# A helical minibinder against a phosphohistidine phosphatase

A tryptophan sat on a loop at the chosen site, its broad aromatic ring a neighbour to several charged side chains. The target was a phosphohistidine phosphatase from Streptomyces, and the binder had 84 residues. Every structure and outcome here was computed, with no binding measured in an experiment.

Target sequence: MSVDVPRSIVLLRHAKADWPQVADHERPLADRGRQEAPLAGEWIAAQGLSPQRTLCSTATRTRETWKLVVQHLPHRPKTVYEERLYEAPPGQIIEVVNETPDEVRDLLVIGHNPGMQAVADLVAGSAQEEARARLERGFPTAAVAVLRFSGPWKSVEPGSAELTAFWTPHS

Starting binder: GSEEEFEELIRELERLLRKEKNPEVRRLIEEMIRISKRVFKEGGLEILEEGIKAFKEKTEDYDEAYKVYITLNKIADLVKRRSQ

A script chose the mutations, and each variant was compared with the reference, the best design so far.

## The acidic stretch and the helix beside it

We begin with D61K+D63W. Binder D61 had formed a salt bridge with target K16, while binder D63 paired with target R27 and R61, near the like-charged D24. Computed binding went down sharply, and the binder could no longer be placed reliably. Removing two acids and adding a lysine probably suited this basic patch poorly.

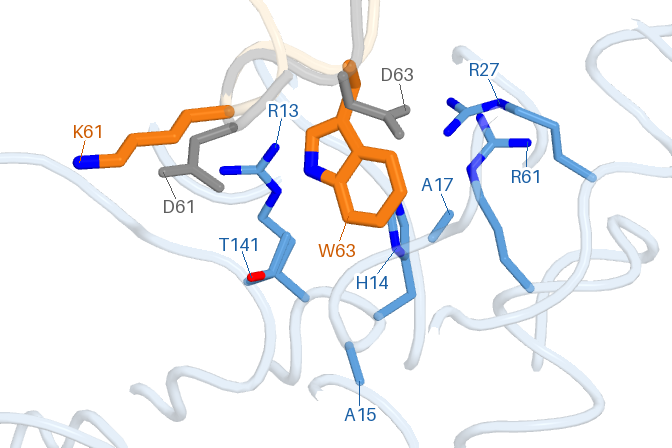
D61K+D63W is overlaid on the earlier pose near target H14, R27 and R61, with old side chains gray, new ones orange and target residues blue. Here and below, any dashes link polar atoms that lie close in one sampled model; the description keeps to bonds found in a majority of the models.

Y66V+Y69Q replaced two tyrosines on the binder's fourth helix. Y66 had rested against target W19, V22, D24 and R27 and hydrogen-bonded to the backbone of Q21 and V22; Y69 had touched target W19 and Q21. The modelled interface deteriorated badly, leaving no dependable arrangement. Losing both rings plausibly removed much of the surface that fitted the target loop.

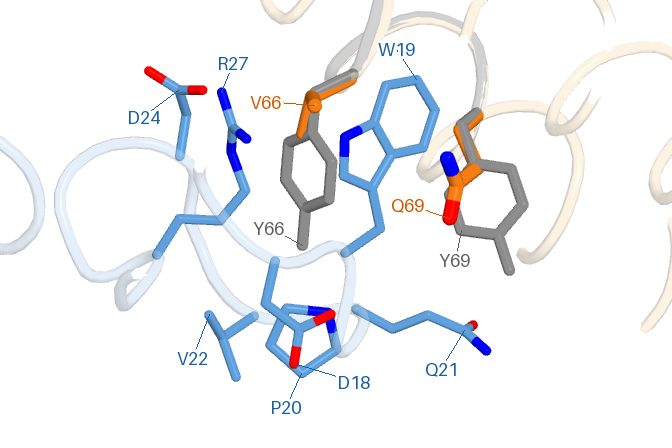
Y66V+Y69Q is laid onto the earlier pose beside target W19, Q21 and V22.

In K21Q+E60D+N73H, binder K21 had no lasting contact, E60 had touched target W19 and made a backbone hydrogen bond with K16, and N73 had leaned on target Q21. Predicted binding was stronger, and this became the reference. Binder Q21 made no lasting contact either, H73 lay against target Q21, and D60 kept the hydrogen bond while adding a salt bridge to target K16. Binder E64 also moved from target P114 to R13 and N113. Better charge pairing may have helped, though no mutation could be credited alone.

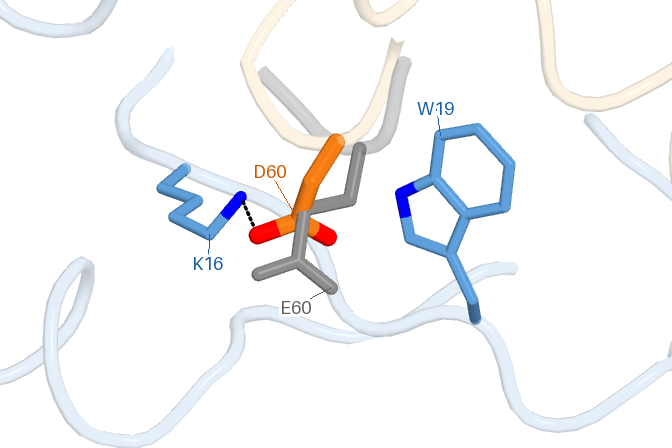
E60D is shown with target K16 and W19.

K56Y+E64W+Y66L changed binder K56, which lay on target W19; E64, now paired with target R13; and Y66, with its many loop contacts. It was predicted to weaken binding greatly, and the binder's position became uncertain. The lost salt bridge or the lost tyrosine could have been responsible, as could the added bulk.

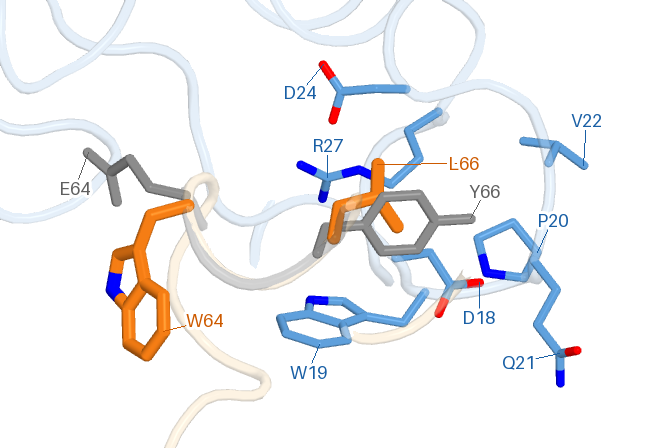
Y66L and E64W are overlaid on the earlier pose, with target W19, V22 and R27 drawn.

## Around the target's histidine and arginines

D63W then came alone. In this reference, binder D63 touched and hydrogen-bonded to target H14, besides pairing with R27 and R61. Computed binding fell steeply, with no trustworthy model of the complex. A large neutral ring presumably could not replace a small acid between arginines, and this mutation may also have been enough to explain the first variant.

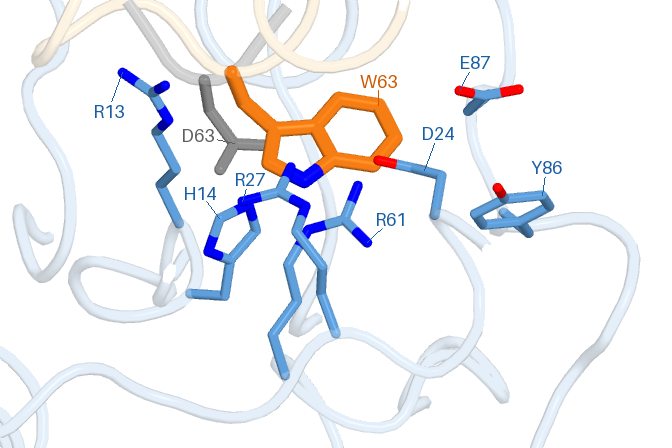
D63W is laid onto the earlier pose among target H14, R27 and R61.

Y62V+D63E altered the same aspartate along with binder Y62, which had only grazed target W19. Predicted binding was weaker. V62 made no persistent contact, and E63 kept a hydrogen bond to target H14 but paired with R13 instead of R27 and R61. Binder D61 lost a salt bridge to target R32, and E64 lost target R13 and N113. The longer acid may have rearranged the network, although the valine's share was unknown.

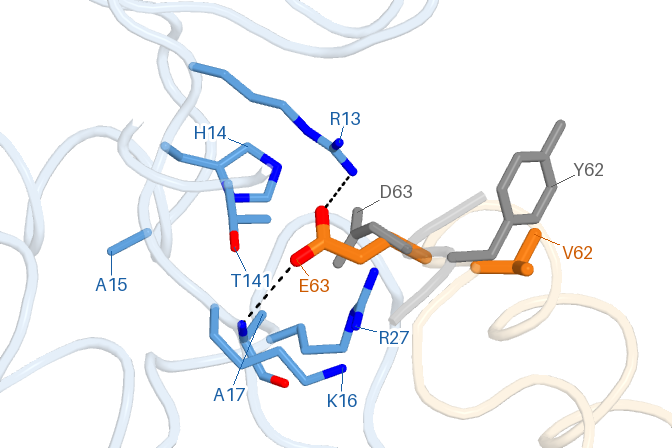
Y62V+D63E appears with target R13, H14 and R27.

## The tryptophan loop and its flanks

Y66Q+I70W exchanged the binder tyrosine spanning the target loop and the isoleucine resting on target Q21. The modelled interface deteriorated severely, and no convincing placement emerged. Glutamine can form hydrogen bonds but lacks tyrosine's flat ring, and the tryptophan may have crowded the loop.

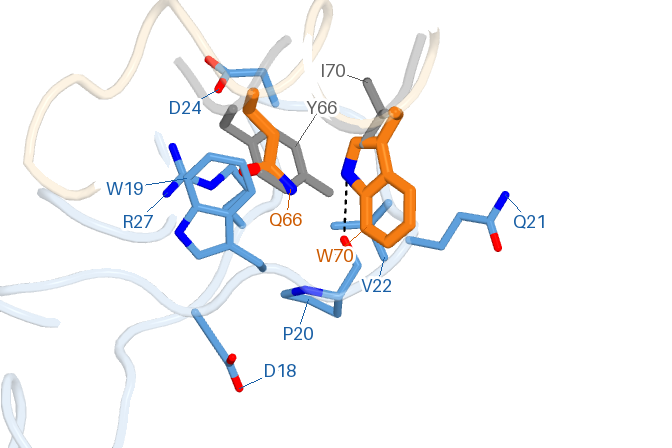
Y66Q+I70W is shown beside target W19, Q21 and V22.

Binder A65 had just brushed target W19 before the mutation A65D. Computed binding dropped a long way, and the docking became unreliable. So slight a contact explained little, but the position may have lacked room for more than a methyl group, and a charge beside the ring could have added to the cost.

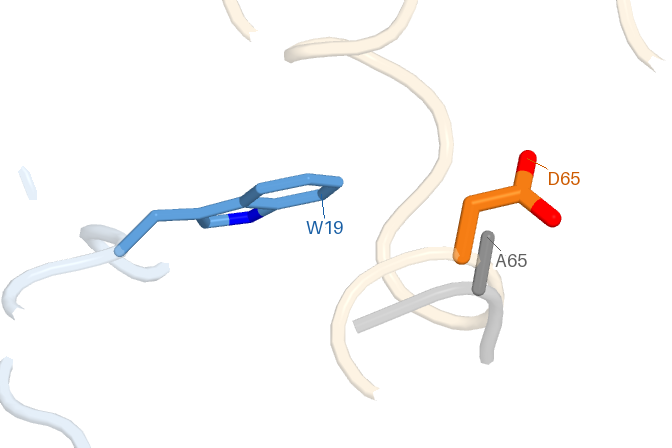
A65D is shown next to target W19.

D60E+E64R lengthened the binder acid that held target K16 and reversed the charge facing target R13. This was expected to hurt considerably, and no firm binding geometry remained. Since E60 had been tolerated in the starting design, repulsion between the arginines was the likelier cause, though it was not isolated.

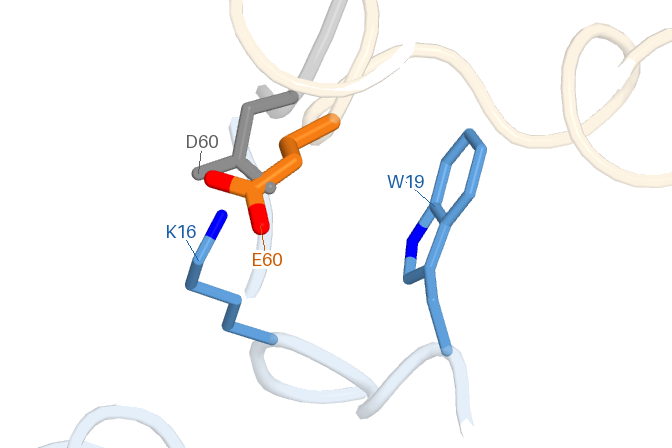
D60E is drawn with target K16 and W19.

H73S shortened the binder residue lying against target Q21. Computed binding went down. The serine hydrogen-bonded to that glutamine, while binder E64 lost target R13 and N113, and D63 picked up R13. The new bond apparently did not make up for the histidine's packing and the shifted contacts.

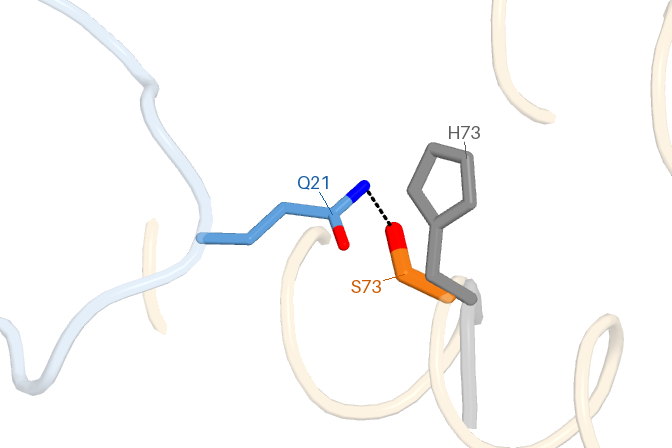
H73S is shown with target Q21.

With E64Y+Y69V, the binder gave up the acid contacting target R13 and N113 and a ring lying on target W19. Predicted binding was far weaker, and the model settled on no clear arrangement. Either the missing charge or the reduced cover over the tryptophan might have accounted for it.

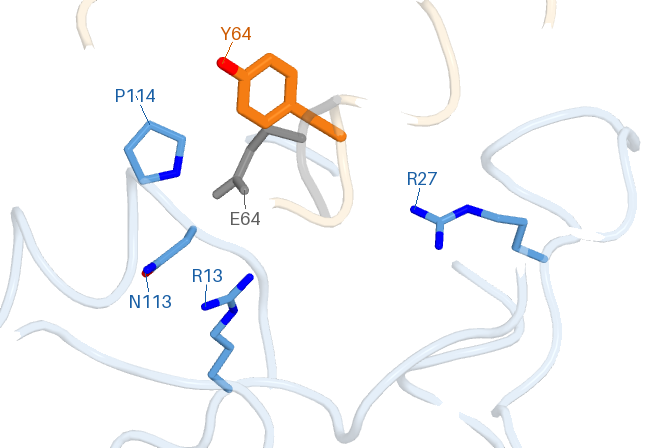
E64Y is overlaid on the earlier pose near target R13, N113 and P114.

## The binder's connecting loop and nearby helices

R38E+D61E combined a mutation on the binder's second helix, where R38 had no regular target contact, with one at D61, which paired with target R32. The modelled interface improved, and both mutations entered the reference. E38 still had no regular contact, and E61 kept the same salt bridge. The contacts did not explain the gain; a longer reach or a more negative binder might have suited the basic site.

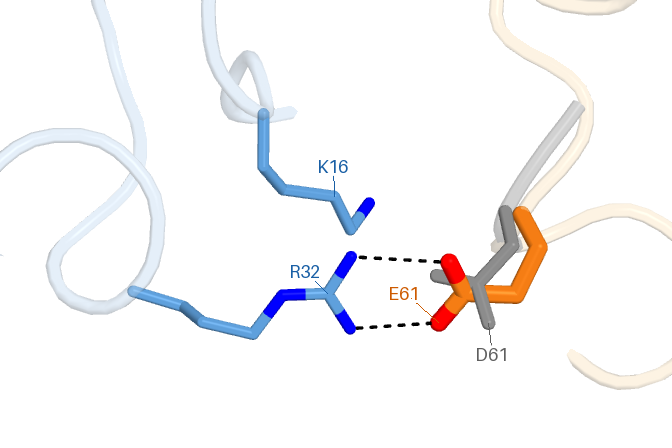
D61E appears with target K16 and R32.

Next came K56Y+T59M+K67Y. Binder K56 had lain on target W19, T59 had skimmed it, and K67 had touched target D24 and paired with E87. Computed binding went down heavily, with the binder's location left in doubt. Tyrosine could not keep that salt bridge, and larger residues near the tryptophan may have interfered too.

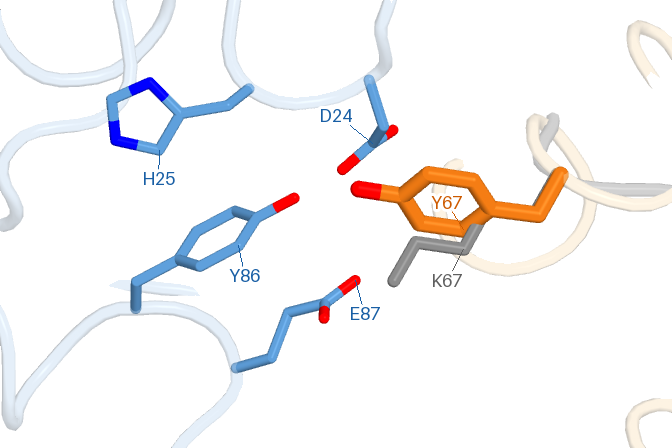
K67Y is laid onto the earlier pose beside target D24, Y86 and E87.

A65Y returned to the binder alanine at the edge of target W19. The mutation was predicted to weaken binding substantially, and it yielded no credible complex. With an acid and an aromatic ring both disfavored here, limited space was the simplest shared explanation.

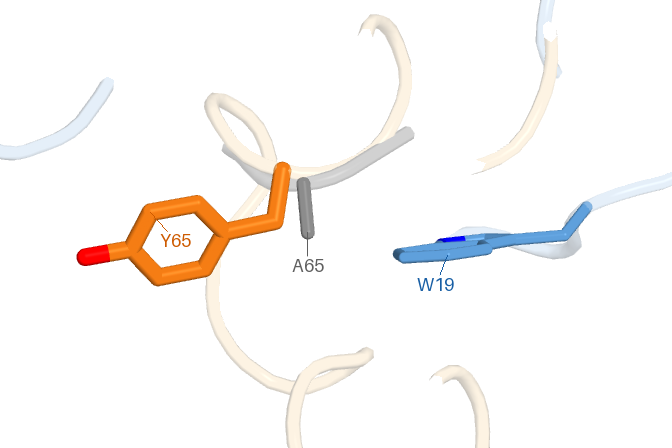
A65Y is shown next to target W19.

D60F+Y66L+I70L replaced the binder's partner for target K16, its loop-spanning tyrosine and the isoleucine on target Q21. Predicted binding was much weaker, and the orientation was unresolved. These hydrophobic side chains could supply neither the aspartate's charge nor the tyrosine's hydroxyl, a likely cost at so polar a site.

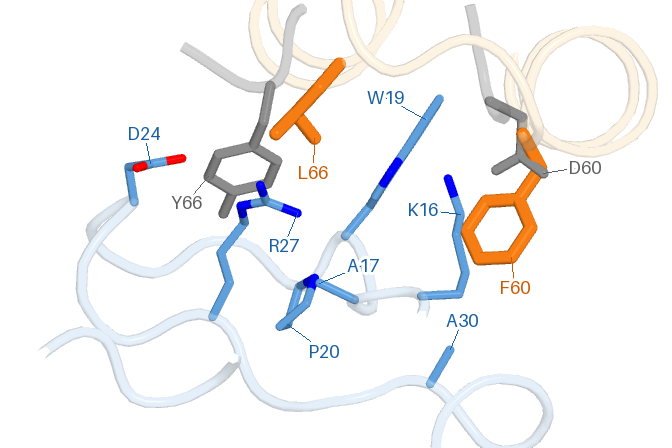
D60F and Y66L are drawn with target K16, W19 and R27.

Y62H changed a binder loop residue that had made only glancing contact with target W19. Computed binding went up, making this the reference. The histidine touched the tryptophan just as lightly, so the contacts offered no explanation.

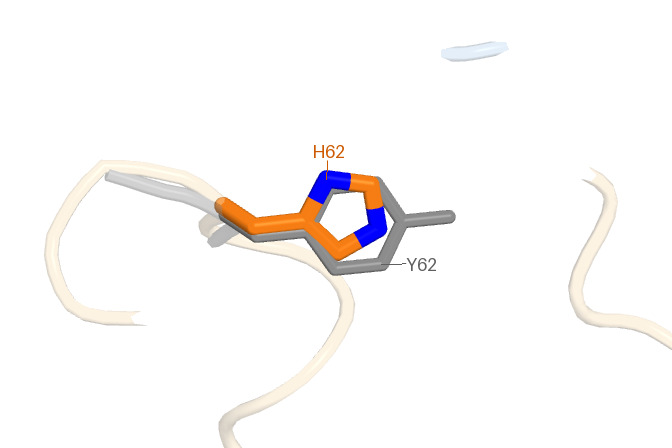
Y62H is shown with no target residue close enough to draw.

## The whole interface

The best design carried K21Q+R38E+E60D+D61E+Y62H+N73H. Its predicted binding was far stronger than that of the start, and its interface was modelled with confidence.

Final binder: GSEEEFEELIRELERLLRKEQNPEVRRLIEEMIRISKEVFKEGGLEILEEGIKAFKEKTDEHDEAYKVYITLHKIADLVKRRSQ

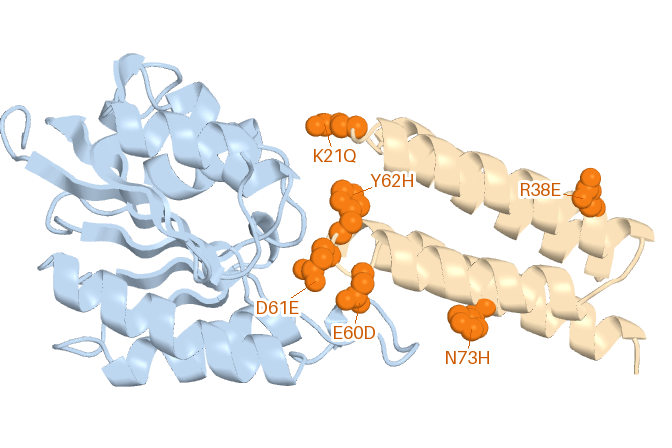
The final complex has the target in pale blue, the binder in pale orange and side chains that differ from the start as orange spheres.

The predictions favored acids facing the target's basic residues: binder D60 at K16, E61 at R32, E64 at R13, and above all a short D63 among H14, R27 and R61. Binder K67 supplied the opposite charge for target E87.

Along the target loop, they favored keeping Y66 for its ring and hydrogen bonding, with binder K56 and Y69 on target W19, and binder I70 and H73 on target Q21. Every variant that replaced Y66 was predicted to bind much more weakly, though each carried other mutations. Histidine was preferred to tyrosine at binder position 62, and position 65 did best as a small alanine.

What the predictions argued against was reversing or removing the paired charges, trading the helix tyrosines for smaller residues, shrinking H73 to serine, and putting bulk at binder positions 63 or 65.